Engineer: The target is a DUF736 family protein from Hyphomicrobiales, possibly a single domain of it, and the binder is a 90-residue minibinder.

Target: MADMTNYIRFNGDELSGNLASLNYDIDVIGERFHSDNEKAPLFRLFGSSPRGRKIEIGGIWQKVSQKEKPYYTLSVNTGFGKINANLGR

Starting binder: QNILDNMSFVDQLYEISKLFAKAGKPEVAEQFAKIADDFVDRTGGPSAPSEDIVRVYPMNQPYPDAAGFFEEFRRLREEYRPEIERLLNQ

Co-folded model of the target and the binder:
């Protein structure tokens, strides 16, 4: 079984993935968010508490580069700090 | 207190680019924007939502495909650090 880190796998309106570094290792799930607020995330992200509870930890946003190409950002609160990342292939 | 600390790699580059453009230094602004544009082109595609797996690129984590962009930004940010800090404090 592959033990992949720092990825997001999209599956329609849902996602799963992992965020990892030396001081965190968090499996994430997510769901598409529909909102009239243009600042709202495209997806809401959730982690699991030690006792298995679903905890909202952040989101994924779609943004536009200066060349008018979409790019995606991820922002997640780990409880000991915030992670900000870009998504890409 | 530094708003850049709450931004992704691409967002930081564009924000710094905007600071220099507003300060009348478009040649410096372009250096930062080009790194962001090239990163988006290299890693990008409007794939989400999709069935694709995408990578997560936090600041300062090495991936072979991304390490050069992070190093170039680090070098350039160090070169202009005093001016960036001054412009952020206006």
């Amino acid at each position: 079984m592959a033990d992949m880190t720092n990825y997001i796998r999209f599956n329609g309106d849902e996602l799963s993935g992992n965020l990892a570094s030396l001081n965190y290792d968090i499996d994430v799930i997510g769901e598409r968010f529909h909102s009239d607020n243009e600042k709202a995330p495209l997806f809401r992200l959730f982690g699991s508490s030690p006792r298995g509870r679903k905890i909202e930890i952040g989101g994924i946003w779609q943004k536009v580069s200066q060349k008018e190409k979409p790019y995606y950002t991820l922002s997640v609160n780990t409880g000991f700090g915030k992670i900000n990342a870009n998504l890409g292939r | 207190q530094n708003i850049l600390d709450n931004m992704s790699f691409v967002d930081q580059l564009y924000e710094i680019s905007k600071l220099f453009a507003k300060a009348g230094k478009p040649e410096v602004a372009e250096q930062f924007a080009k790194i962001a544009d090239d990163f988006v082109d290299r890693t990008g595609g409007p794939s989400a939502p999709s069935e694709d797996i995408v990578r997560v690129y936090p600041m300062n984590q090495p991936y072979p495909d991304a390490a050069g962009f992070f190093e170039e930004f680090r070098r350039l940010r160090e070169e202009y650090r005093p001016e960036i800090e001054r412009l952020l404090n206006q």

Where is the site?

Analyst: Mostly on the target's strands. Binder residues 54–57 pair with target N6, I8, N86 and G88, while binder helices lie against target K63–Y71. All structures and effects here are computed by prediction, not measured. The best design so far is the template for each substitution.

Engineer: Take A48→T with Y57→F. A48's backbone hydrogen-bonds to target Y72; Y57 lies against target N86 and G88 and bonds to R89's backbone.

Analyst: Predicted affinity holds level, so the template stays. T48 has no stable partner, and F57 loses the R89 bond but keeps its pairing and packing, suggesting the hydroxyl is dispensable.

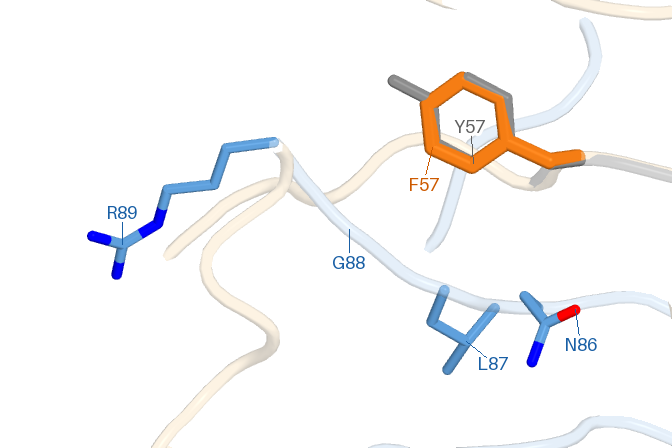
Y57→F by target N86–R89, with the old side chain gray, the new orange and target residues blue. Throughout, dashed lines are the polar contacts of just the one model drawn; the discussion ignores those that don't recur across predictions.

Engineer: What about V54→T? The valine pairs with target I8 and packs among I8, F10, L87 and G88.

Analyst: It ties in silico and isn't kept. Threonine retains those contacts, probably because it shares valine's branched shape.

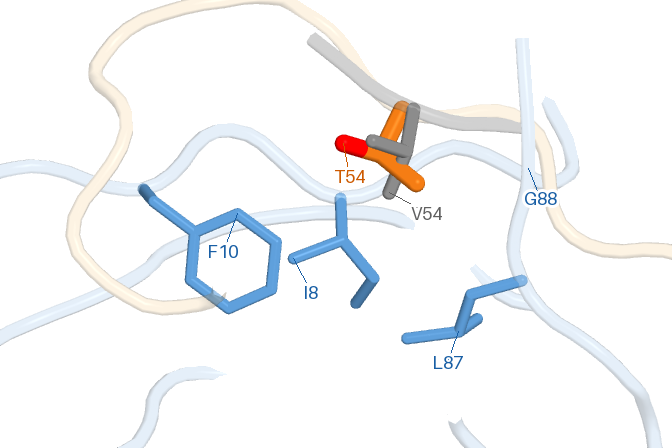
V54→T amid target I8, F10, L87 and G88.

Engineer: And M59→F, in a loop that only grazes target N84?

Analyst: No change in affinity is expected. The ring is equally peripheral, and methionine stays.

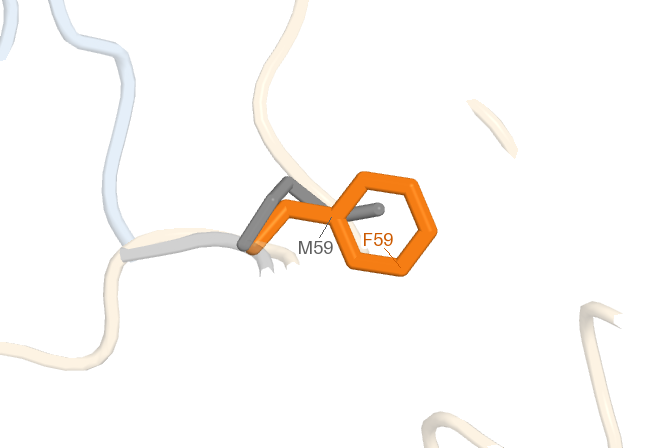
M59→F, with no target residue near enough to draw.

Engineer: S8→A comes with D41→V. S8 touches target T73 and A85 and bonds to N86; D41 forms salt bridges with target K67 and K69.

Analyst: Predicted affinity is similar, and neither is adopted. Those polar links vanish, but A8 adds contact with target N84 and V41 rests on K69, perhaps compensating.

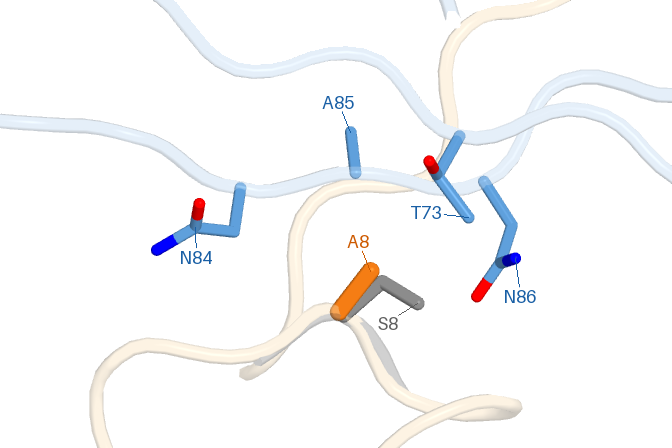
S8→A near target T73, N84, A85 and N86.

Engineer: How about T43→L? This helix residue sits on target G88 and makes a backbone bond with R89.

Analyst: The design outperforms in silico and becomes the template. Leucine keeps both contacts, and binder R42 gains a bond to target R89's backbone. Glycine has no side chain, so a larger hydrophobic group may cover it better.

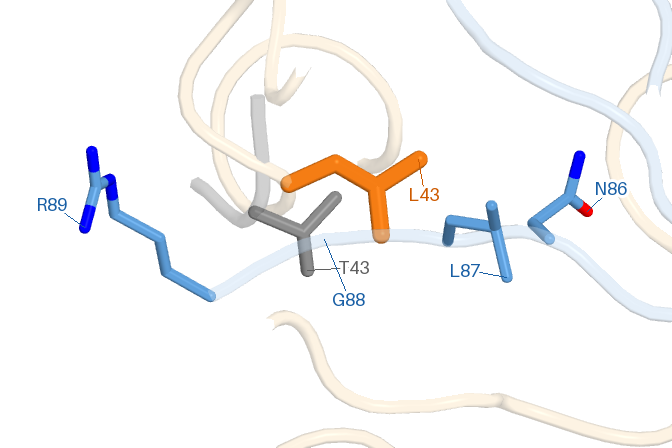
T43→L beside target N86–R89.

Engineer: Next, M7→Y and V40→L. M7 brushes target N84, and V40 nestles against target S65 and Y71.

Analyst: Predicted affinity falls sharply, and both are dropped. The model can't place this binder reliably. Leucine might crowd target Y71, but either substitution could be responsible.

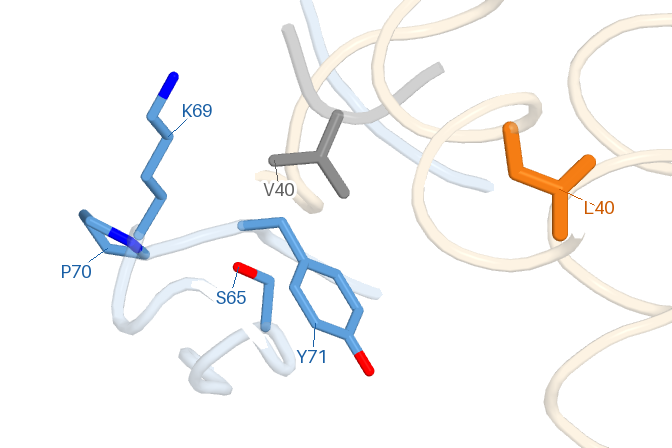
V40→L laid onto the earlier pose, near target S65, K69, P70 and Y71.

Engineer: What of A48→N with E51→D? Both skim target F10, and A48 also skims Y72.

Analyst: The design matches the template in silico without replacing it. N48 stays marginal, while D51 forms a salt bridge with target R89, possibly too exposed to count for much.

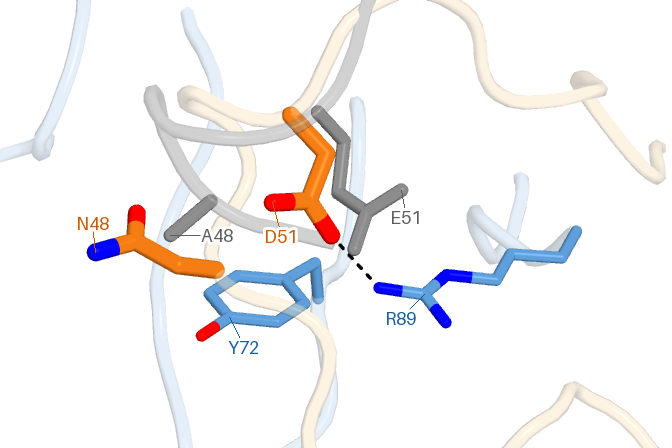
A48→N and E51→D with target Y72 and R89.

Engineer: Consider R55→M and Y57→K. R55 pairs with target G88; Y57 pairs with N86, covers N86 and G88, and bonds to R89.

Analyst: Predicted affinity decreases, so the template stands. The pairing survives and M55 touches target Y7, but K57 no longer packs on N86, and binder F9 loses its bond there. Uncovering N86 may be the cost, though neither substitution is isolated.

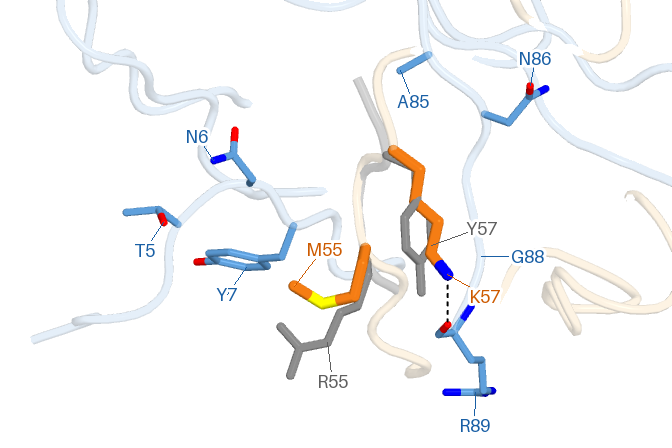
R55→M and Y57→K between target T5–Y7 and A85, N86, G88 and R89.

Engineer: And R55→H, at that same pairing with target G88?

Analyst: Expected affinity barely moves, and arginine stays. Histidine adds contact with target R89 and keeps the pairing, which depends on backbone atoms.

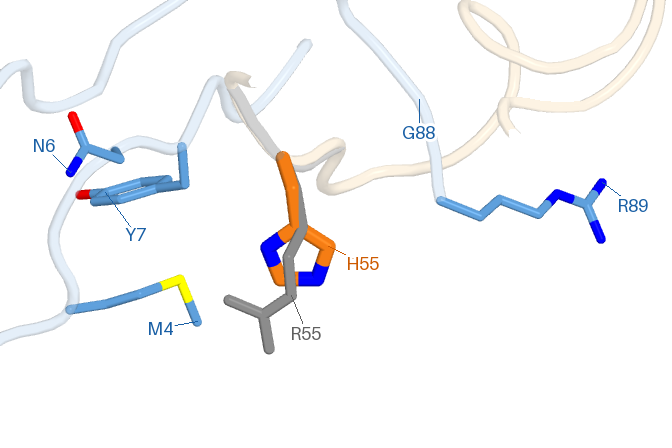
R55→H near target M4, N6, Y7, G88 and R89.

Engineer: Now E51→D with P58→K. E51 is at the fringe of target F10, and P58 lightly touches target N6, Y24, N84 and A85.

Analyst: Predicted affinity rises, and both join the template. D51 forms a salt bridge with target R9 and a backbone bond with F10. K58 bonds to target N6, Y24 and A20's backbone, offering donors that proline lacks. Since E51→D appeared in a neutral pair, lysine is the likelier contributor, though that remains an inference.

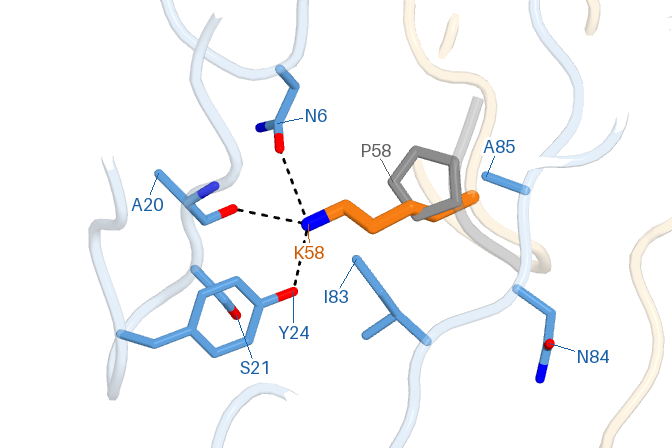
P58→K near target N6, A20, S21 and Y24.

Engineer: What happens with P49→L and D52→S? P49 hardly reaches target G12; D52 has a backbone bond with target F10 and a salt bridge with R89.

Analyst: The pair is expected to enhance affinity and carries forward. S52 keeps the backbone bond but loses the bridge, while L49 settles onto target F10 and Y72. Covering those aromatic rings plausibly helps, though the credit can't be divided.

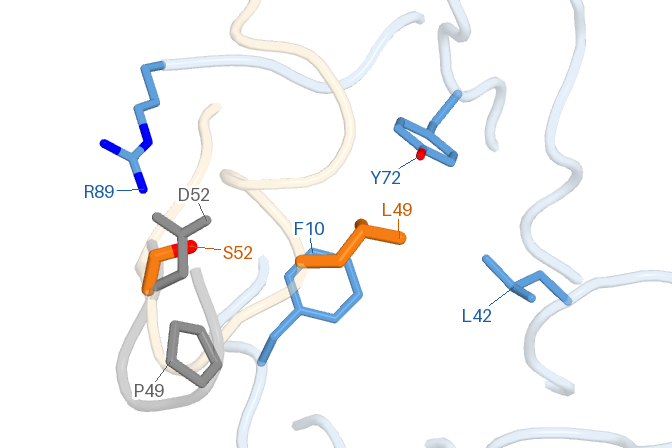
P49→L and D52→S with target F10, L42, Y72 and R89.

Engineer: Then F9→Y and L43→V. F9's backbone bonds to target N86, and L43 covers target G88 and bonds with R89.

Analyst: This design underperforms in silico and is set aside. Those contacts persist, although binder P46 leaves target P70. Valine, short and branched like the original threonine, may fill the space less well, but tyrosine could also matter.

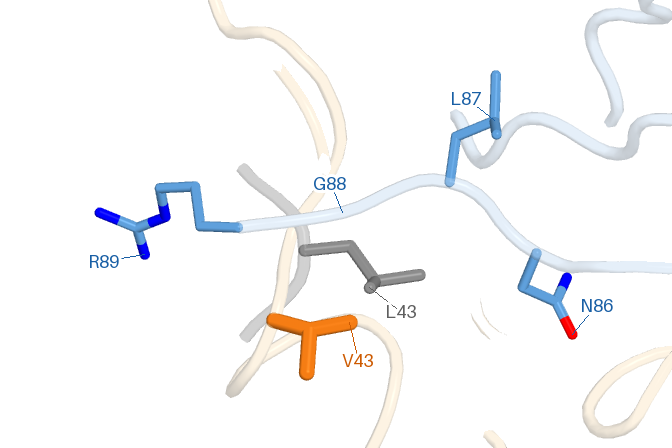
L43→V beside target N86–R89.

Engineer: How do N6→F and S8→K fare? Binder N6's backbone bonds to target N84; S8 touches target A85 and bonds to N86.

Analyst: Predicted affinity drops steeply, so neither stays. F6 lies on target N86, K8 finds no lasting partner, and binder F9 and V10 lose their backbone bonds to N86. The added bulk probably dislodges the start of the first helix.

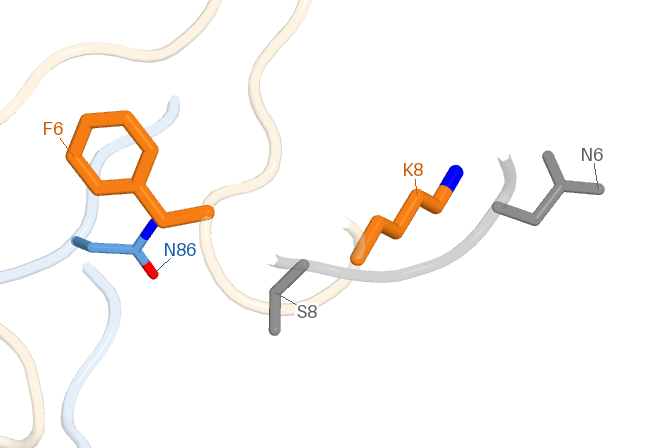
N6→F and S8→K near target N86, with the old binder laid onto the new pose.

Engineer: Take S17→Q with Y57→V. S17 has no regular partner; Y57 still contacts target N86, G88 and R89.

Analyst: Predicted affinity is essentially unchanged, as is the template. Q17 bonds to target Q66. V57 gives up G88 and R89 but pairs and packs with N86, so a ring seems optional.

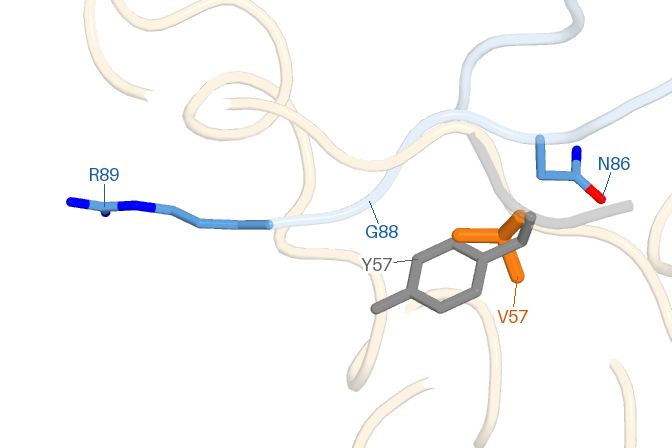
Y57→V near target N86, G88 and R89.

Engineer: And L49→R with V56→L? L49 covers target F10 and Y72; V56 pairs with target N6 and touches Y7, L19 and L87.

Analyst: They come out even in silico and aren't retained. R49 loses its hold, while L56 additionally reaches target L74 and A85. A loss and a gain in hydrophobic packing may cancel.

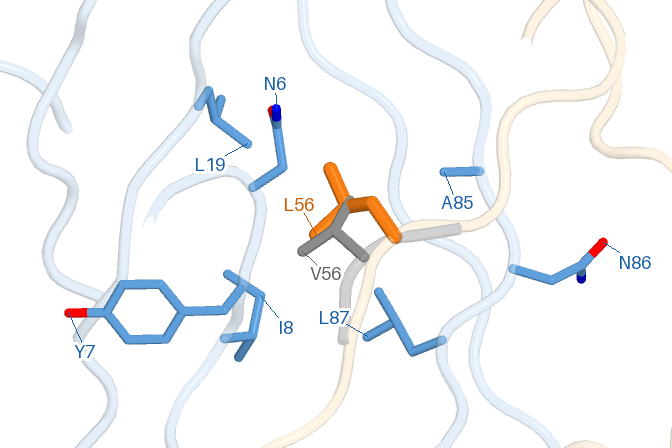
V56→L among target N6, Y7, I8, L19, A85 and L87.

Engineer: What about S47→E with R55→H? S47 just grazes target R89, and R55 pairs with target G88.

Analyst: Predicted affinity increases, and both are kept. E47 remains distant, but H55 and binder D51 pack against target R89, with D51 forming a salt bridge. Histidine alone was neutral on an earlier template, so the combined shift toward negative charge near R89 may be what helps.

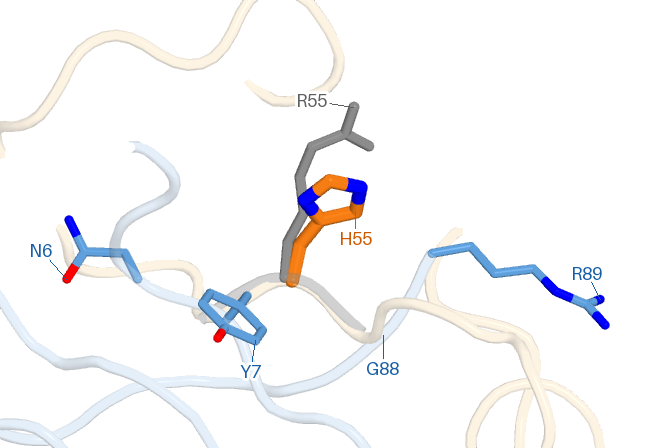
R55→H near target N6, Y7, G88 and R89.

Engineer: Which design is best overall?

Analyst: That one, carrying T43→L, S47→E, P49→L, E51→D, D52→S, R55→H and P58→K. Its modelled interface is confident, and it far outperforms the start in silico.

Final binder: QNILDNMSFVDQLYEISKLFAKAGKPEVAEQFAKIADDFVDRLGGPEALSDSIVHVYKMNQPYPDAAGFFEEFRRLREEYRPEIERLLNQ

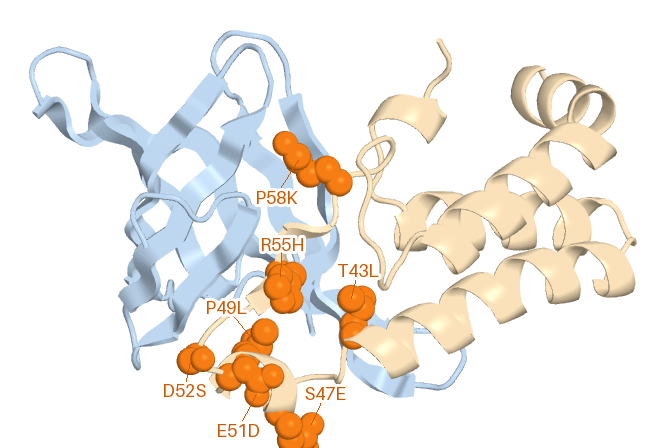
The final complex, with the target pale blue, the binder pale orange and changed side chains as orange spheres.

Engineer: So what does this target want?

Analyst: The predictions favor a binder strand at 54–57 pairing with target N6, I8, N86 and G88, with valine-like shape at 54 and hydrophobic side chains at 56 and 57. They also favor the backbone of binder F9 and V10 bonded to target N86, and binder V10, D11, Y14 and V40 gathered around target Y71.

Around that core, they favor leucine at 43 over target G88 and, less certainly because these came in pairs, leucine at 49 on target F10 and Y72, lysine at 58 toward target N6 and Y24, and acidic residues near target R89.

The combinations predicted to reduce affinity are the ones to avoid: added bulk at binder 6 and 8 or at 7 and 40, methionine at 55 with lysine at 57, and tyrosine at 9 with valine at 43.